# Variants of a minibinder against a Chloroflexota SseB domain protein

The target was an SseB protein N-terminal domain-containing protein from Chloroflexota.

Target sequence: MDDDVHALAAEQGLNLEALHAALAALRMHAGGDIFYVFWLPRGRVGSDNGKKRSRTLLAFPSPDAALGFAQRNRLVHPPDVPRLRLLSLAQLLRAILREPSIVALHLVFDTEDLQSYPPGHLPPGLHLTRADVVRLIGAQP

Starting binder sequence: SPAELFSEKNGVLLEEASEEGAERARRESERARRKVFSIVDRFLEALRENKGGKAELRAKEQALLAE

Folding the sequences together gives this model.
Amino acid sequence: MDDDVHALAAEQGLNLEALHAALAALRMHAGGDIFYVFWLPRGRVGSDNGKKRSRTLLAFPSPDAALGFAQRNRLVHPPDVPRLRLLSLAQLLRAILREPSIVALHLVFDTEDLQSYPPGHLPPGLHLTRADVVRLIGAQP
Amino acid sequence: SPAELFSEKNGVLLEEASEEGAERARRESERARRKVFSIVDRFLEALRENKGGKAELRAKEQALLAE
């Protein structure tokens, strides 16, 4: 857990106290430090080799929120069952900073309303572009 | 280790938001983003001015997180 925070600080040349403050603020407003993301172990990741697309990493506060979203928004292709992975905020920040295809991190709010959304729309959440993340953790341009 | 989570063989599902959907999500997130940035900015200022120690910084952090 702290290893991911120290790795992030080292990778980006960050002040550790400033990084801890950013993570604490995110935990407070995102509702936690542990999030659920969908996992595609056999190359089912939405990589389109010929095209650049604005891709958002969705992180859900609970397994029920993640699975409900996937079901209502057809992110599951039968007969496959969606798989979830737990990632910390530090791991999520490392992901968006290291992977060029991820242009935004979307930390879904813990809501009681599980709704379907129009194609291409995201549930309510804290939406951070890569530039937002850079500014938030104190990385200097 | 955590670095293996994003290897070519292990991937995370990335949602392709439409341009309109992403813009809407960003607008709807504006209030929450402002609160987060405000807390971080105020803590960074306290960090720059604090010569006293870690205990005082932790107290400031807790006060800012309390709202």

All structures and binding changes here were predicted by computation, not measured.

## 1. E to V at position 8

The predicted affinity conferred by this swap roughly equalled that of the starting design. On the binder's first strand, E8 had no steady partner, whereas valine packed against target F38 and L75. Elsewhere, binder R33 lost its salt bridge to target D132, possibly offsetting the new packing. The starting design remained the current lead.

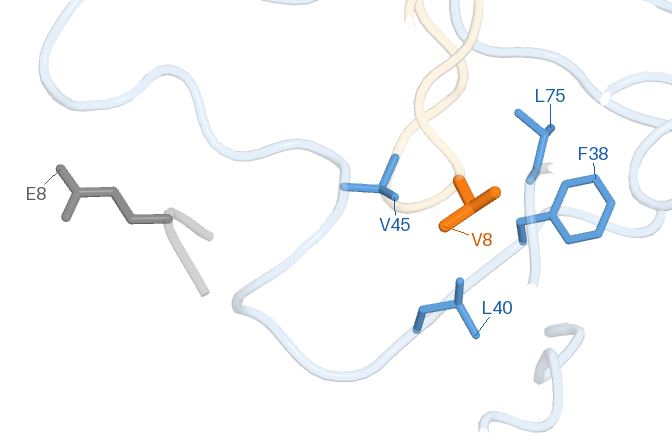
E to V at position 8, with the old binder laid onto the new pose, the old side chain gray, the new one orange and target F38, L40, V45 and L75 blue. Each close-up shows one of several predicted models, with close polar atoms joined by dashes; the text counts only contacts that most of the models share.

## 2. V to W at position 40

This variant's modelled affinity was far lower than the current lead's, and it was dropped. V40, on the binder's first helix, had sat against target A22 and L136. With tryptophan, the binder could not be placed reliably, leaving no new contacts to interpret. The bulky indole probably did not fit where the helices met so closely.

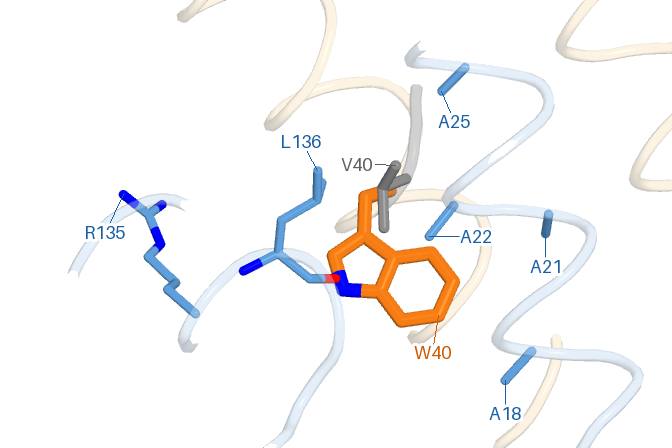
V to W at position 40, with target A18, A21, A22, A25, R135 and L136.

## 3. G to D at position 21

Introduced into the current lead, this first-helix swap produced little net change in predicted binding and was not kept. Glycine had only grazed target G120 and H121. Aspartate lay against H121 and hydrogen-bonded to the target's L122 backbone, while binder R26 lost its packing against target H127.

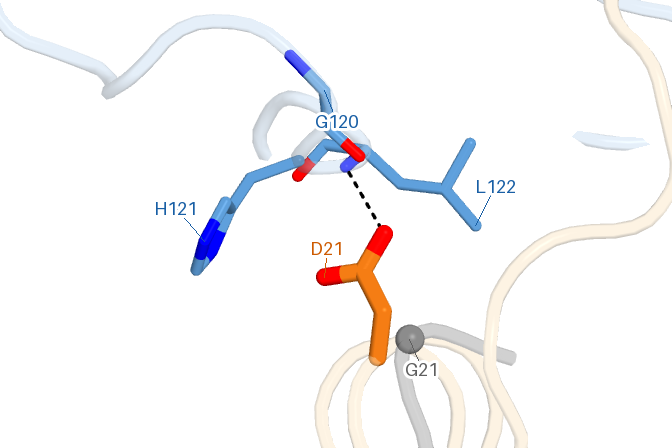
G to D at position 21, beside target G120, H121 and L122.

## 4. E to F at position 15

This swap left predicted affinity higher, and the variant became the current lead. On the binder's second strand, E15 had made a backbone hydrogen bond with target T56 and touched L58. Phenylalanine kept both contacts and also reached target F69, G120, H121 and L122. An aromatic ring plausibly suited this largely nonpolar patch better than a carboxylate, which is costly to take out of water.

The pose shifted too, so the benefit may not have been purely local. Binder E16 gained a salt bridge to target R55, binder S18 a hydrogen bond to the target's G120 backbone, and binder E20 a contact with target H121. Binder K35 and V40 parted from target H29 and A22, respectively.

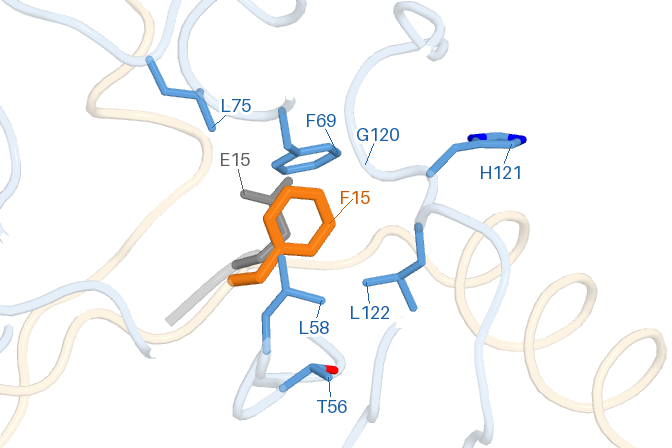
E to F at position 15, among target T56, L58, F69, L75 and G120 to L122.

## 5. E to A at position 20

This variant's modelled interaction kept about the strength of the current lead, which stayed in place. Near the start of the binder's first helix, glutamate had rested on target H121, which alanine scarcely reached. Binder V12 also lost touch with target W39. Neither contact appeared essential.

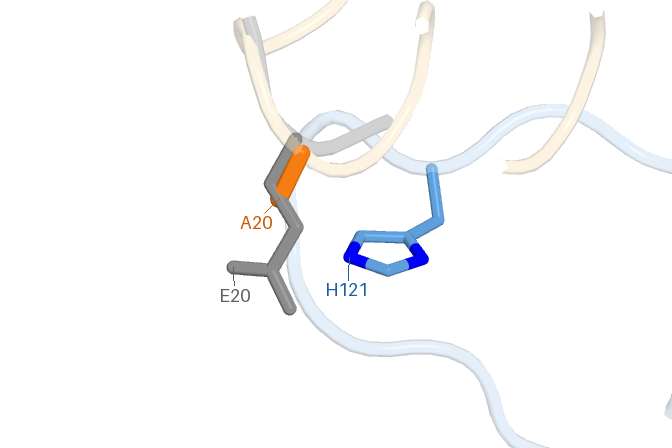
E to A at position 20, beside target H121.

## 6. F to Y at position 15

The computed affinity conferred by tyrosine roughly matched the current lead's, so F15 stayed. Tyrosine preserved the phenylalanine's contacts, reached target L75 and hydrogen-bonded to the target backbone at G120 and H121. The ring common to both residues probably supplied the benefit, with the added bonds perhaps only repaying the hydroxyl's loss of water.

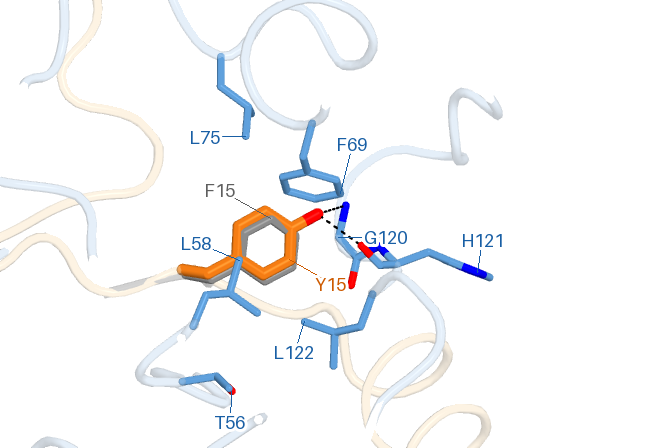
F to Y at position 15, among target T56, L58, F69, L75 and G120 to L122.

## 7. L to W at position 5

This variant's predicted affinity was much the same as the current lead's, and it was set aside. In the binder's N-terminal loop, leucine had touched target L75, whereas tryptophan lay against target R94. Binder E16 also stopped packing against target R55. The larger side chain seemed to trade one surface for another.

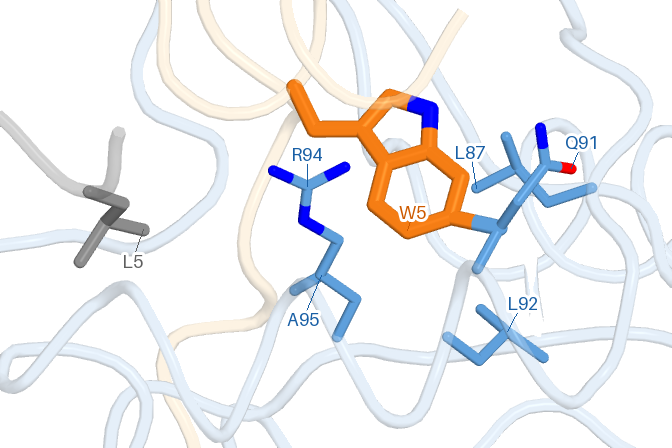
L to W at position 5, with the old binder laid onto the new pose, near target L87, Q91, L92, R94 and A95.

## 8. K to Y at position 9

Placed in the current lead's first strand, tyrosine produced no appreciable change in computed binding and was not retained. Lysine had hovered at the edge of target R44, E99 and S101. Tyrosine settled against E99, and binder S7 gained a hydrogen bond to target R55, but these additions apparently counted for little.

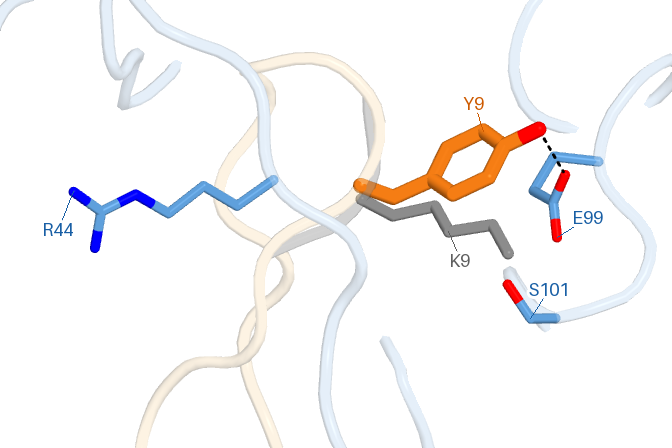
K to Y at position 9, near target R44, E99 and S101.

## 9. V to F at position 12

This swap left expected affinity about where it was, and valine stayed. On the binder's second strand, V12 had touched target W39, while phenylalanine spread across target V37, W39, L57, L87 and A95. Binder E16 and A32 lost their packing against target R55 and F109, respectively, which may have cancelled any gain from the broader hydrophobic contact.

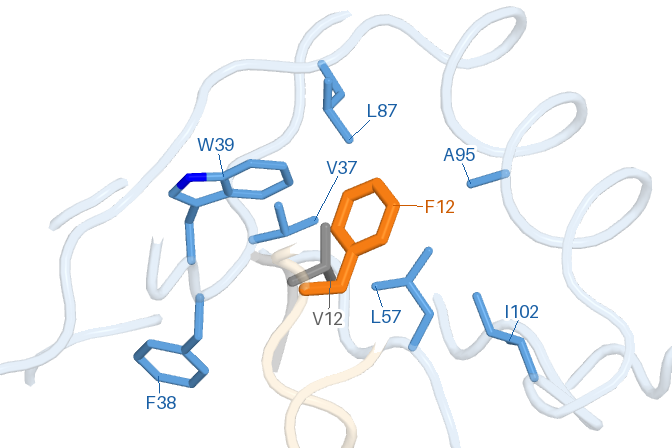
V to F at position 12, among target V37, W39, L57, L87 and A95.

## 10. R to M at position 24

The interaction made by this variant held roughly the predicted strength of the current lead and did not displace it. On the binder's first helix, arginine had only brushed target H121, and methionine packed against it. As at position 20, contact with this histidine seemed to matter little by itself.

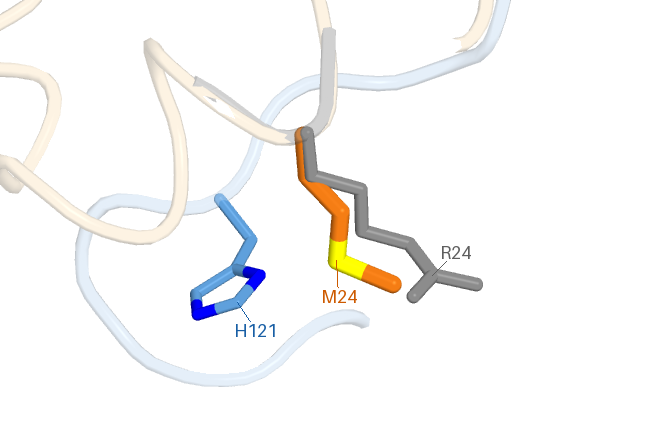
R to M at position 24, beside target H121.

## 11. F to M at position 43

The modelled affinity conferred by methionine was on a par with the current lead's, so F43 remained. Both side chains, late in the binder's first helix, packed against target A21. A flexible nonpolar chain could apparently stand in for the ring here.

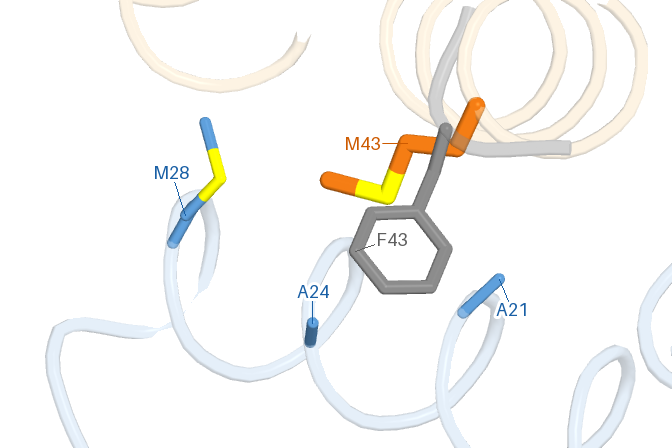
F to M at position 43, with target A21, A24 and M28.

## 12. L to Q at position 5

Compared with the current lead, this variant had about the same computed affinity and was not taken forward. Glutamine kept leucine's contact with target L75, added P119 and hydrogen-bonded to the target's G120 backbone. With leucine, tryptophan and glutamine faring alike, this binder loop position looked permissive.

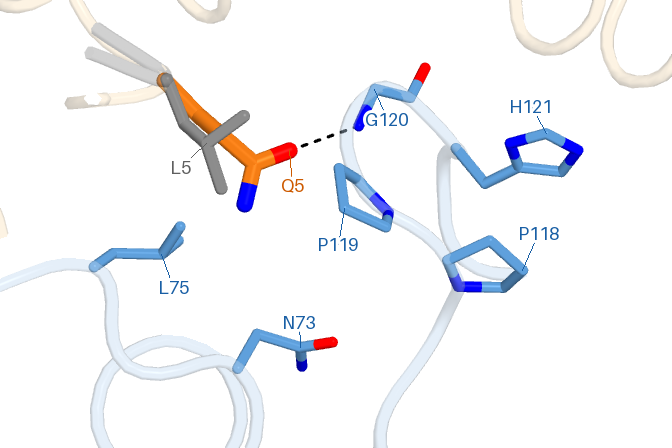
L to Q at position 5, near target L75, P119 and G120.

## 13. E to L at position 61

Introduced into the current lead, leucine produced a gain in predicted binding and was carried forward alongside F15. On the binder's second helix, E61 had made no lasting contact, whereas leucine packed against target A21. A nonpolar side chain probably covered that alanine's methyl group more favorably than a charged one could.

The binder's first helix also adjusted, which may have contributed. Its K35, V36 and V40 gained contacts with target H29, A25 and A22, respectively, while its A32, I39 and V40 lost those with target F109, M28 and A21.

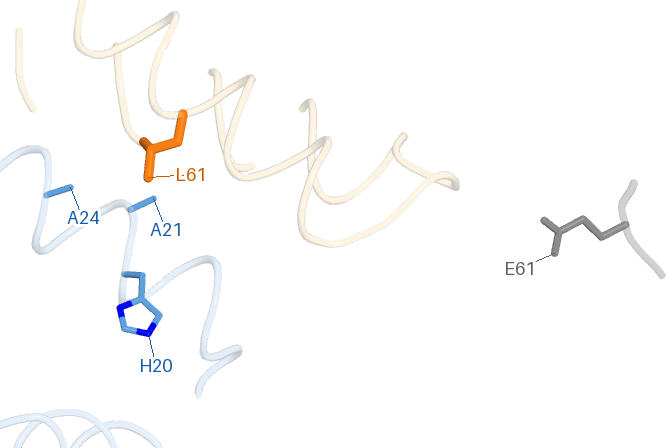
E to L at position 61, with the old binder laid onto the new pose, beside target H20, A21 and A24.

## 14. G to E at position 21

This swap left modelled affinity essentially unchanged, so glycine stayed. Where glycine had skimmed the target loop, glutamate packed against target H121 and L122 and hydrogen-bonded to both. However, binder A17 lost its packing against target S54, and binder S18 lost its packing and backbone bond with target G120. Like aspartate earlier, glutamate seemed to gain contacts at the expense of others.

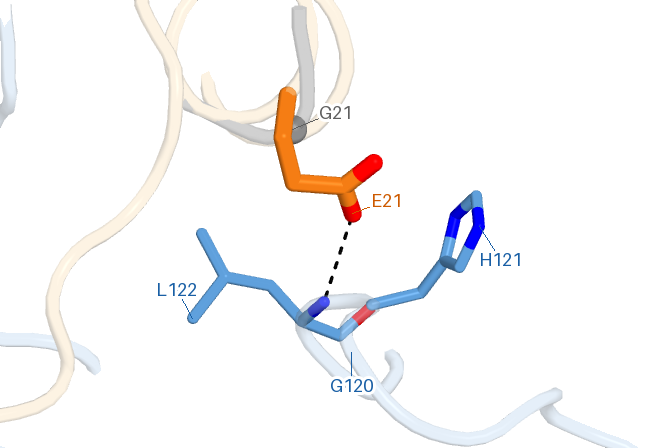
G to E at position 21, beside target G120, H121 and L122.

## 15. F to W at position 6

This variant's predicted interaction was about as strong as the current lead's, and F6 was retained. On the binder's first strand, phenylalanine had packed against target F38 and L75, while tryptophan made only glancing contact with target G46. The contacts did not explain why that loss was tolerated.

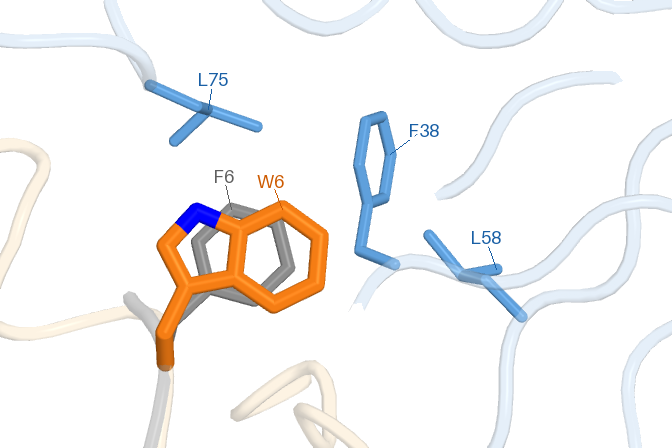
F to W at position 6, with target F38, L58 and L75.

## 16. E to V at position 8, with F15 and L61 present

The expected affinity conferred by valine again roughly equalled the current lead's, and the swap was not kept. E8 had lain loosely along the target loop from R42 to G46, and valine now packed against target L40 and G43. Binder L5 gained contact with target G120, and binder F6 with target F69 and N73. Possibly balancing this, binder S18 lost its hold on target G120, as did binder E20 on target H121.

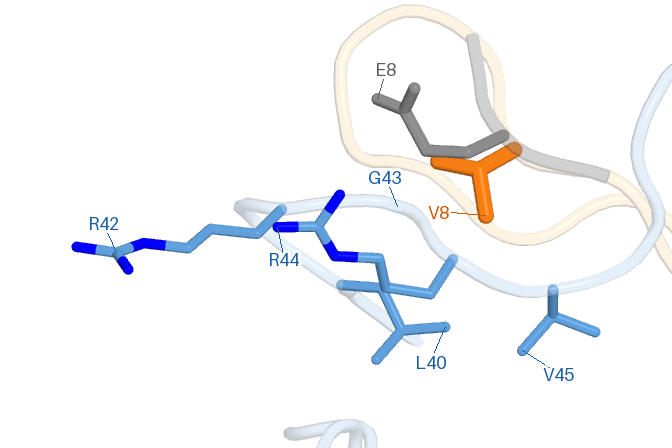
E to V at position 8, near target L40 and R42 to V45.

## 17. R to E at position 26

This variant's computed affinity was about level with that of the current lead, which stood. On the binder's first helix, arginine had packed against target H127 and formed a salt bridge with target D132. Glutamate hardly reached target H127 or T129, and binder R33 lost contact with target L126. Tolerance of the charge reversal suggested that the bridge contributed little.

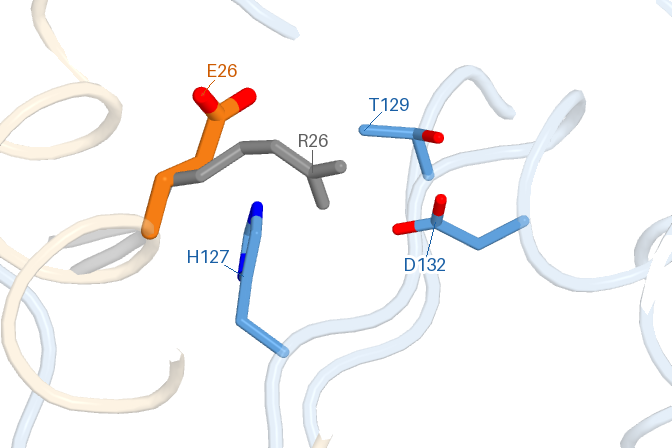
R to E at position 26, with target H127, T129 and D132.

## The final design and what the target wanted

The best design combined E to F at position 15 with E to L at position 61. Its predicted binding was far better than the starting design's, and its interface was modelled with confidence.

Final binder sequence: SPAELFSEKNGVLLFEASEEGAERARRESERARRKVFSIVDRFLEALRENKGGKAELRAKLQALLAE

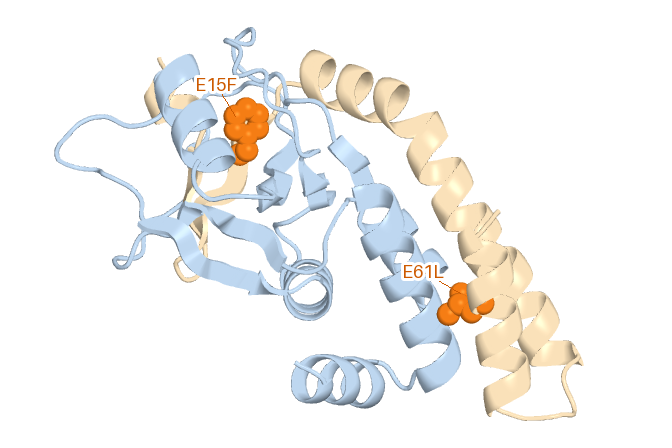
The whole final complex, with the target pale blue, the binder pale orange and the side chains that differ from the start as orange spheres.

The predictions favored a binder that engaged both a strand and a helical face of the target. Binder G11, L13, F15 and A17 made backbone hydrogen bonds with target L40, F38, T56 and S54, respectively. Position 15 did best with an aromatic ring, phenylalanine or tyrosine, against target L58, F69 and L122.

On the helical face, binder V36, F37, V40, F43 and L61 covered a surface that included target A21, A22, A25 and L136. Here the predictions favored leucine over glutamate at 61 and a compact valine at 40, and accepted phenylalanine or methionine at 43. Positions 36 and 37 were not varied.

The clearest thing to avoid was tryptophan's bulk at position 40. Extra hydrogen bonds to the target's G120 to L122 loop, and larger aromatic side chains at binder positions 5, 6, 9 and 12, brought no predicted advantage.